The target is a tetratricopeptide repeat protein from Streptomyces goshikiensis, possibly a single domain of it.

Target sequence: MGLVTRWFVTWLWAAALLEGVLTDRLRVLGPEHPHTLATRLDVARWLTNAGEYGRATAELYALLPEQIDALGADHPSVEATRAALSRASTQNSAAPTPTDD

Starting minibinder sequence: SFLKKLNTLAEVFRIIYGIMEDVQRLPPSERKEPLRKKLNEILEVLHKYKVEEEKIEKVKKIKEELEKNGYKDAPEKLREIVEILMEN

In silico complex, binder last:
Amino acid sequence: MGLVTRWFVTWLWAAALLEGVLTDRLRVLGPEHPHTLATRLDVARWLTNAGEYGRATAELYALLPEQIDALGADHPSVEATRAALSRASTQNSAAPTPTDD
Amino acid sequence: SFLKKLNTLAEVFRIIYGIMEDVQRLPPSERKEPLRKKLNEILEVLHKYKVEEEKIEKVKKIKEELEKNGYKDAPEKLREIVEILMEN
């Protein structure tokens, strides 16, 4: 098993464990707490690197407005989430269809 | 405590993400120093949250093994670190 494949397996495992951390933070701190929102971003980043692009994109789309409501549109976490969303959604897309020309 | 465990895991996972980025960005010949630095950062997090000394020693041994074998087992060994921290 090559190094990239071994990291892929580790990335899926890491995402699953972080989902557990997220569940606990949701219960203890609530959905709007900055640490809860940061964990949601971390889960989505691990999902992206694990090749779970559709899941990551969906999570980041849901997260972004909640971050803006809780932290403000200019908060650095919002920029980080936009960057993660761009990366995940680009990798989730099918190859571009050729245009006329 | 439960809260210390959550904070420890969240910070350790963030450092591991950085290790993964280093492996993806850097050729093998340039990975040793960044990875050693980040493994030291993991130990700093464990001391910050006063993780049990028994667990800290296990993580130190894993760090030493990785340094000796050129980080070839990094994915599996980093998983072991997290599993140690998850133990009750």

All structures and binding outcomes here were computed, and none was measured.

The first design changed the binder's phenylalanine 13 to valine and proline 75 to valine, and predicted binding fell sharply. Phe13, on helix 1, had rested against the target's Ala14, Leu17, Leu18 and Trp46, and Pro75, on helix 4, against its Leu3, Arg6, Trp7 and Thr10. No reliable complex emerged. Valine was probably too short to replace the ring, though either change could have contributed.

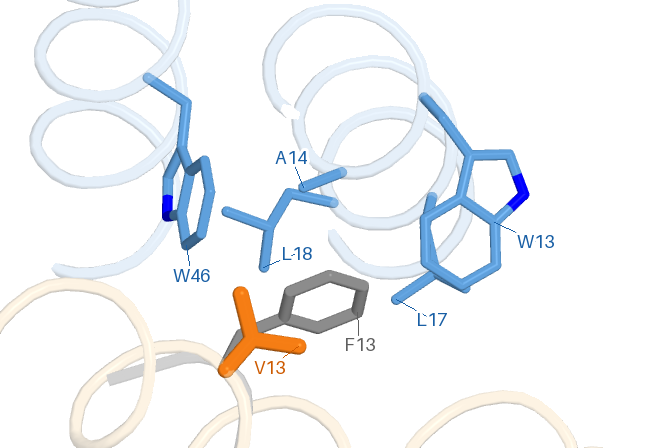
Phenylalanine 13 to valine near the target's Ala14, Leu17, Leu18 and Trp46, with the old side chain gray, the new one orange and target residues blue. The close-ups each come from a single predicted structure, whose polar contacts are dashed; the text goes by what most predictions agree on, which may be fewer bonds.

With lysine 72 to tyrosine and proline 75 to valine, the predicted verdict was weaker binding. The loop lost its backbone hydrogen bond from position 72 and its salt bridge from Asp73, both to the target's Arg6, and Val75 kept only the target's Trp7. Since a complex still formed with Val75, the earlier collapse more likely involved losing Phe13.

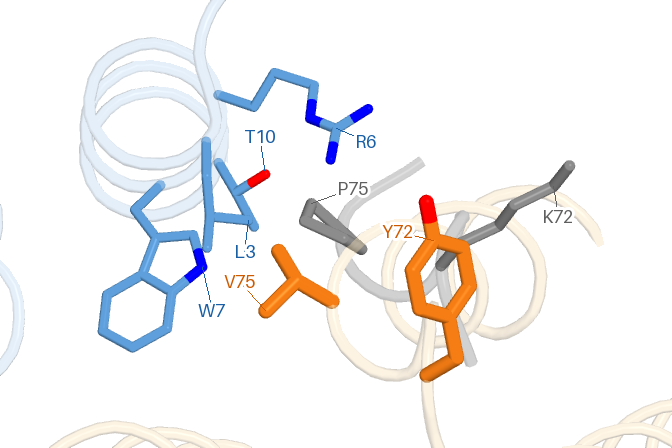
Proline 75 to valine and lysine 72 to tyrosine, with the target's Leu3, Arg6, Trp7 and Thr10.

Changing arginine 14 to tyrosine brought a large loss in computed affinity. Arg14, on helix 1, had formed a salt bridge with the target's Asp42. Tyrosine has no positive charge to offer that carboxylate, which may be why the binder could no longer be placed with confidence.

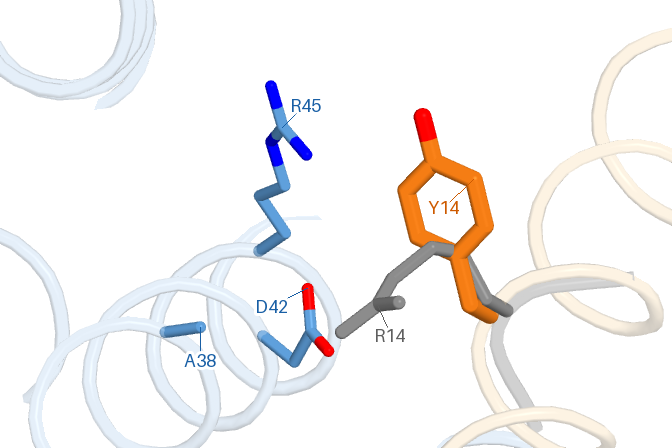
Arginine 14 to tyrosine, with the target's Ala38, Asp42 and Arg45.

Tyrosine 17 to phenylalanine, together with arginine 31 to tyrosine, seemed to help predicted binding. Phe17 gave up a hydrogen bond to the target's Asn49 but stayed against its Arg45 and Trp46, so the hydroxyl appeared dispensable. On helix 2, Tyr31 settled against the target's hydrophobic Leu3, which arginine had only grazed. Neither change could be credited alone, and both passed into the template, the best design so far.

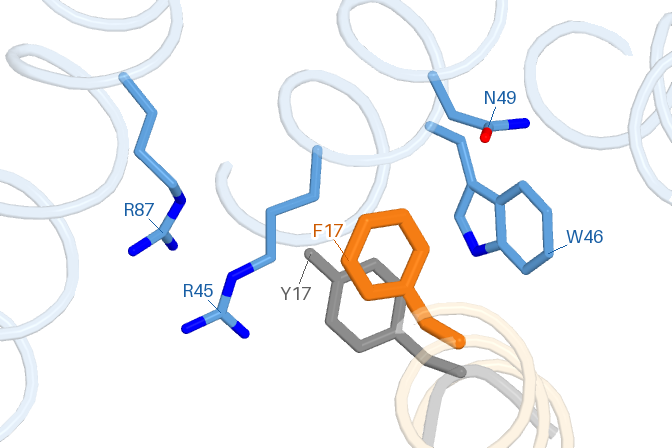
Tyrosine 17 to phenylalanine, with the target's Arg45, Trp46 and Asn49.

For alanine 10 to leucine, phenylalanine 13 to methionine and glutamate 76 to tryptophan, modelled binding worsened greatly. Leu10 reached the target's Val21, but Met13 lost the ring's contacts with the target's Trp11, Trp13 and Trp46. Trp76 traded a salt bridge to the target's Arg6 for packing against that residue, Met1 and Val9. The added bulk apparently could not make up for the missing ring and charge.

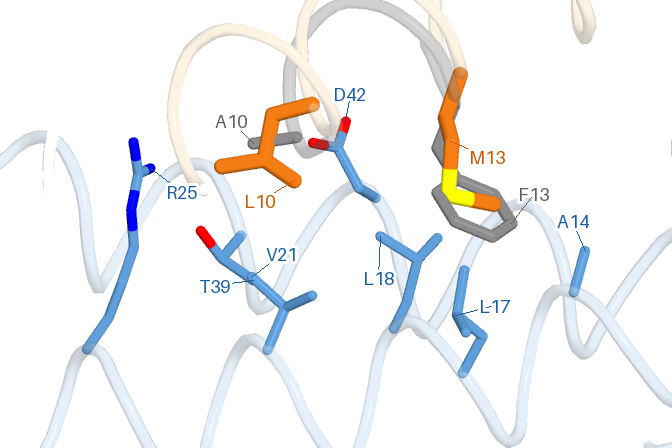
Phenylalanine 13 to methionine and alanine 10 to leucine, with the target's Ala14, Leu17, Leu18 and Val21.

Aspartate 73 to leucine gave a loss in predicted affinity. The loop's salt bridge to the target's Arg6 disappeared, and leucine merely brushed that residue. In this setting, a charge pair seemed to have been surrendered with nothing in return.

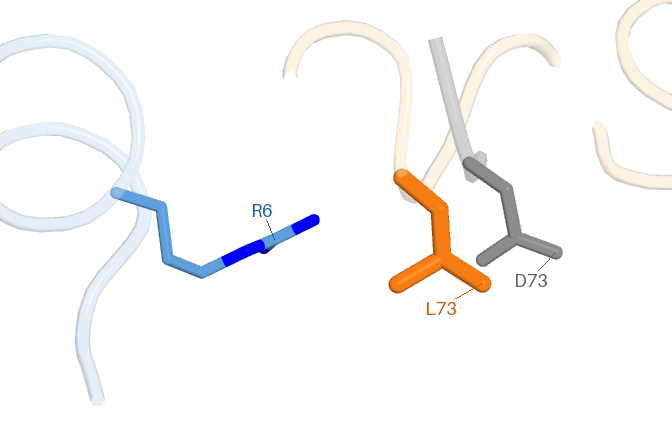
Aspartate 73 to leucine, with the target's Arg6.

Leucine 3 to valine with leucine 6 to methionine was predicted to hurt binding. Near the start of helix 1, Val3 lost a faint contact with the target's Val28. Met6 kept the target's Asp24 and Arg25 but exchanged Val21 for Val28. Farther along, the binder's Ile16 and Met20 left the target's Trp7, suggesting that the helix sat differently.

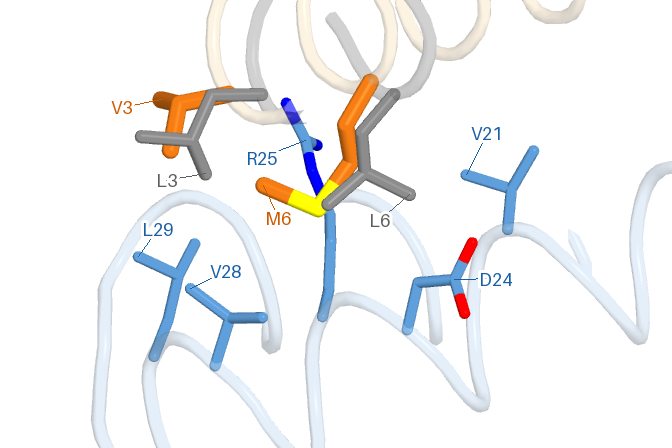
Leucine 6 to methionine and leucine 3 to valine, with the target's Val21, Asp24, Arg25 and Val28.

The computed verdict on leucine 35 to tyrosine was much weaker binding. Leu35, on helix 2, had made no lasting contact with the target. Tyrosine reached the target's Trp7, but the binder's Ile16 lost both that residue and Trp46, and Phe13 lost the target's Trp11. The larger ring may have disturbed better packing than it supplied.

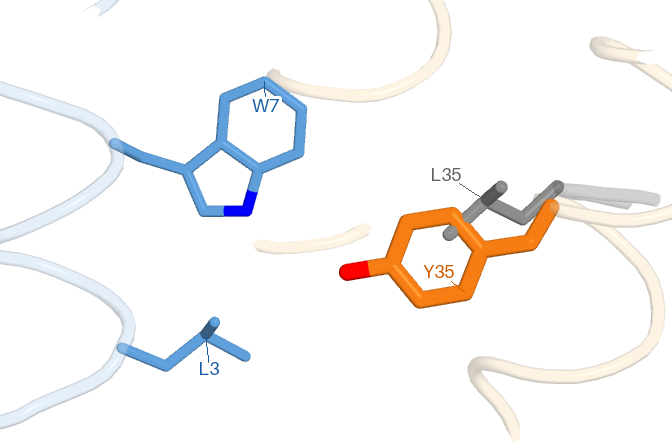
Leucine 35 to tyrosine, with the target's Leu3 and Trp7.

Leucine 6 to alanine, isoleucine 16 to alanine and isoleucine 19 to lysine produced a large drop in modelled affinity. All three positions fell out of contact. Leu6 had covered the target's Val21, Asp24 and Arg25, Ile16 its Trp7, Trp11 and Trp46, and Ile19 its Trp7. Shortening or charging these side chains probably stripped helix 1 of needed hydrophobic surface.

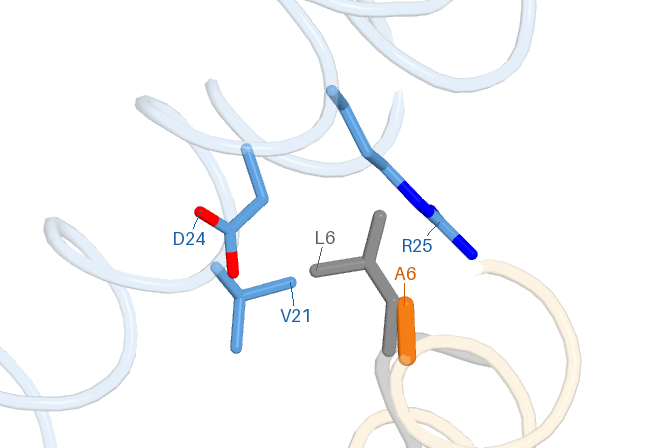
Leucine 6 to alanine, with the target's Val21, Asp24 and Arg25.

Asparagine 7 to glutamine plus valine 82 to alanine seemed to harm predicted binding severely. Asn7 had hydrogen bonded to the target's Arg25, and Val82, on helix 4, had touched its Trp11. No dependable binding arrangement was found, so a misplaced longer amide and lost packing both remained possible causes.

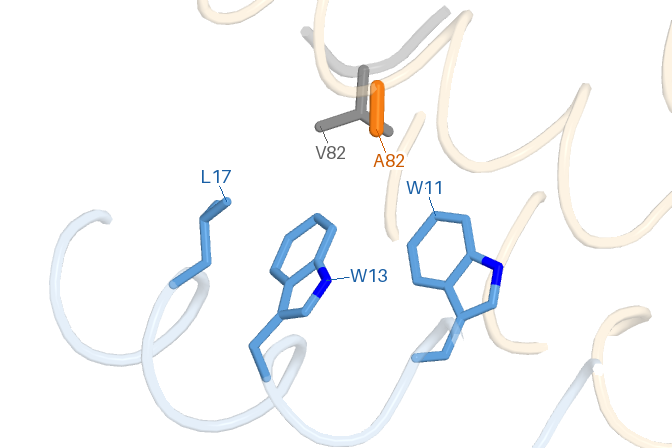
Valine 82 to alanine, laid onto the earlier design's pose, with the target's Trp11, Trp13 and Leu17.

With phenylalanine 2 to tyrosine, glutamate 76 to alanine and arginine 79 to lysine, computed binding was far worse. Tyr2 added a hydrogen bond to the target's Asp24, but the salt bridges from binder positions 73 and 76 to its Arg6 both vanished. Arg79 had hydrogen bonded to the backbone of the target's Thr10 and lain against Thr10, Trp11 and Trp13, whereas lysine kept only Trp13. These losses likely outweighed the new bond.

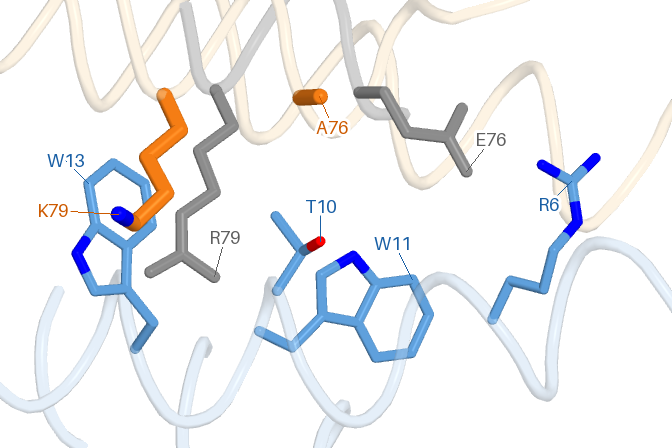
Arginine 79 to lysine and glutamate 76 to alanine, with the target's Arg6, Thr10, Trp11 and Trp13.

Phenylalanine 2 to leucine, aspartate 73 to leucine and arginine 79 to methionine yielded a gain in predicted affinity. Leu2 only skimmed the target's Asp24, where the ring had rested. Met79 gave up the backbone hydrogen bond and lay along the target's Thr10, Trp13 and Ala14, a largely nonpolar patch suited to it. Leu73, unfavorable alone, again lost the salt bridge but now found the target's Trp7, so its value seemed to depend on the accompanying changes. All three joined the template.

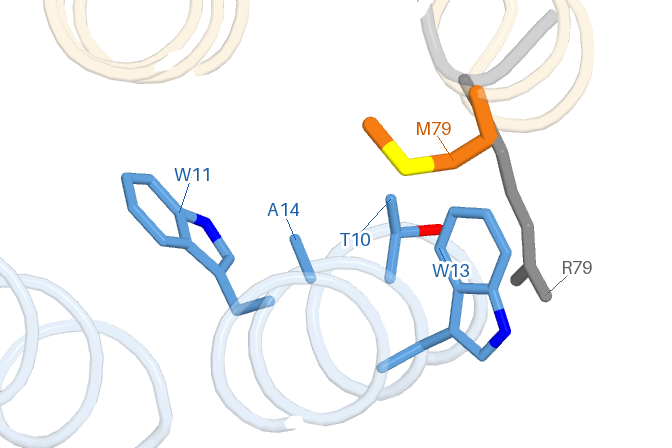
Arginine 79 to methionine, with the target's Thr10, Trp11, Trp13 and Ala14.

Phenylalanine 17 to methionine was predicted to hurt binding badly. Methionine still met the target's Trp11, Arg45 and Trp46 but lost Asn49, and the binder's Gln24 lost its hydrogen bond and packing with the target's Trp11. Since tyrosine and phenylalanine had both served here, a flat ring probably fitted among the tryptophans and arginine better than a flexible chain.

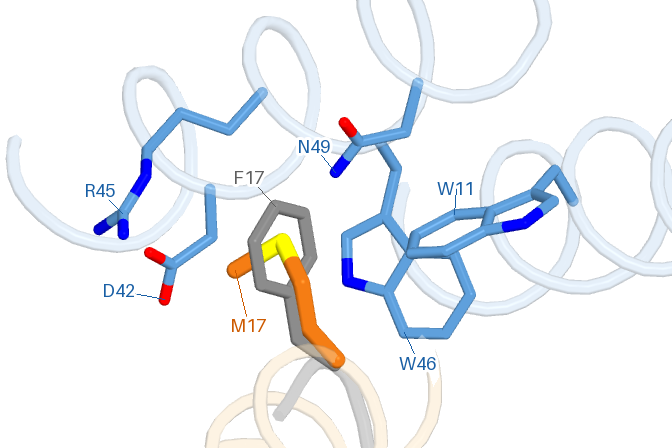
Phenylalanine 17 to methionine, with the target's Trp11, Arg45, Trp46 and Asn49.

For arginine 14 to phenylalanine, the modelled verdict was far weaker binding. Arginine had both leaned on the target's Asp42 and paired with its charge. As with tyrosine, no credible complex remained, suggesting that a large uncharged ring was a poor partner for this acid.

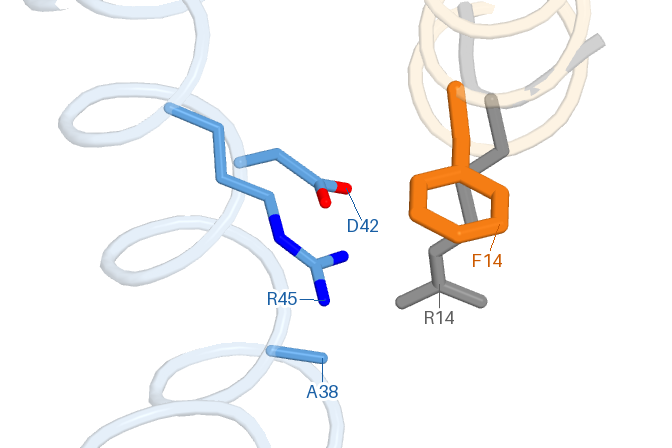
Arginine 14 to phenylalanine, with the target's Ala38, Asp42 and Arg45.

Leucine 9 to isoleucine, arginine 14 to histidine and glutamate 83 to arginine led to a loss in computed affinity. Ile9 stayed on the target's Val21, while Arg83 abandoned glutamate's contact with its Trp13. His14 replaced the salt bridge to the target's Asp42 with a hydrogen bond. Keeping a polar link may explain why this design suffered less than those with tyrosine or phenylalanine there.

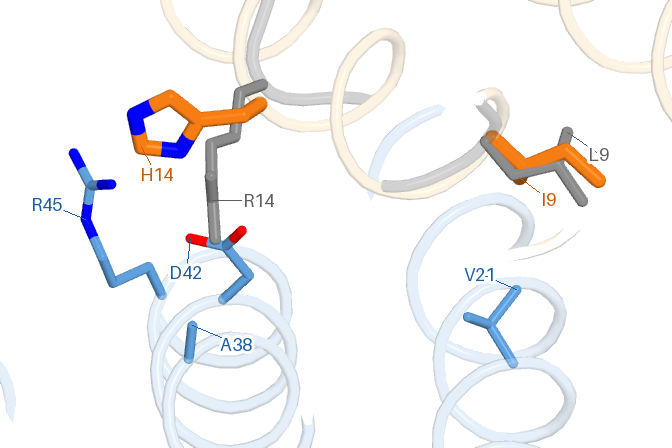
Arginine 14 to histidine and leucine 9 to isoleucine, with the target's Val21 and Asp42.

Leucine 78 to isoleucine seemed to help modelled binding. This helix 4 position kept the target's Trp7 and added Thr10. Nearby, the binder's Val82 gained the target's Trp13, although Pro75 lost the target's Thr10 and Met79 its Ala14. Branching closer to the backbone probably gave a snugger fit, and Ile78 entered the template.

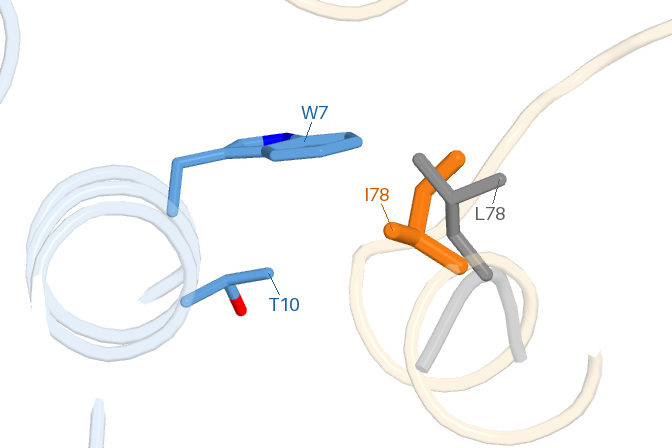
Leucine 78 to isoleucine, with the target's Trp7 and Thr10.

With glutamine 24 to serine and glutamate 76 to glutamine, predicted binding worsened sharply. Gln24 had hydrogen bonded to and rested against the target's Trp11, which serine seemed too short to reach. Neutral Gln76 lost the salt bridge to the target's Arg6. The binder's Glu21 also let go of the target's Trp11 and Asn49, so the damage spread beyond the changed positions.

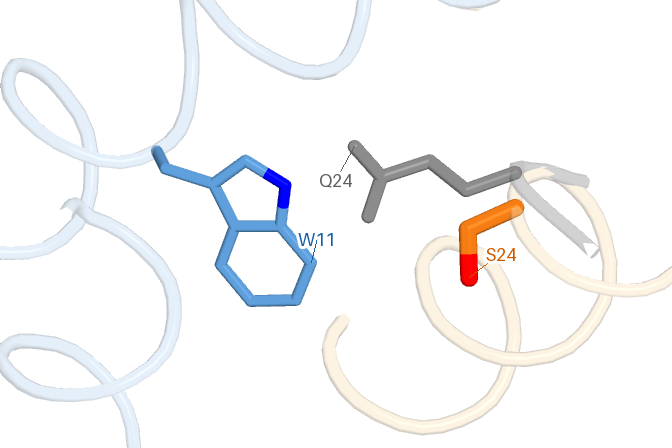
Glutamine 24 to serine, with the target's Trp11.

Proline 75 to lysine left computed affinity about unchanged. Lysine lay against the target's Trp7 and Thr10, but lost its Leu3 and brought a positive charge close to its Arg6, whose salt bridge with the binder's Glu76 disappeared. The binder's Met86 gained the target's Leu17, yet the contacts did not clearly explain the tolerance. The template kept proline.

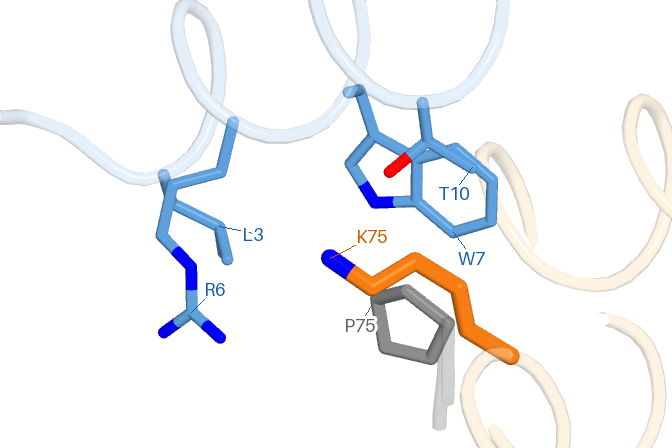
Proline 75 to lysine, with the target's Leu3, Arg6, Trp7 and Thr10.

The best design overall carried phenylalanine 2 to leucine, tyrosine 17 to phenylalanine, arginine 31 to tyrosine, aspartate 73 to leucine, leucine 78 to isoleucine and arginine 79 to methionine. It was predicted to bind far better than the start, with a confidently modelled interface.

Final sequence: SLLKKLNTLAEVFRIIFGIMEDVQRLPPSEYKEPLRKKLNEILEVLHKYKVEEEKIEKVKKIKEELEKNGYKLAPEKIMEIVEILMEN

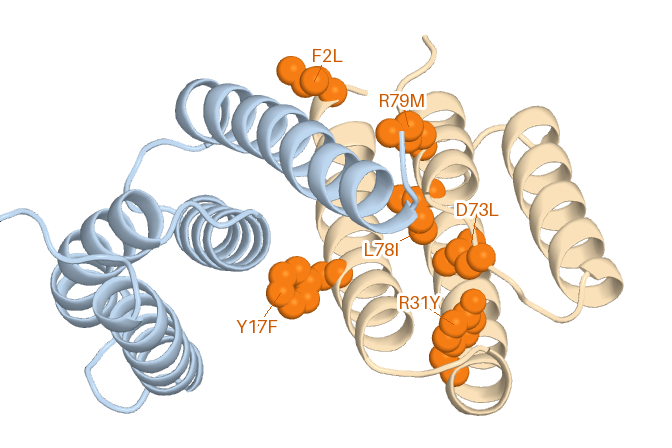
The whole final complex, with the target pale blue, the binder pale orange and side chains that differ from the start as orange spheres.

The predictions favored a binder that covered the target's tryptophan-rich helical face with well-fitted hydrophobic side chains from helices 1 and 4. The clearest single-change evidence supported arginine at binder position 14 for the target's Asp42, an aromatic ring at 17 for its Trp11, Arg45 and Trp46, and isoleucine at 78 for its Trp7 and Thr10. Grouped changes, with less certainty, supported the binder's Phe13 and Ile16 around the target's Trp46, Leu6 beside its Val21, and Met79 and Val82 along its Trp13. The binder's Met20 and Val23 covered the target's Trp7 but were never varied.

Polar contacts that appeared worth keeping ran from the binder's Asn7 to the target's Arg25, from Gln24 to its Trp11 and from Glu76 to its Arg6, although that salt bridge was once lost without predicted cost. The predictions argued against uncharged rings at binder position 14, methionine at 17, tyrosine at 35 and shrinking the hydrophobic side chains of helix 1. They favored giving up the charge at 73 only in a design where leucine also reached the target's Trp7.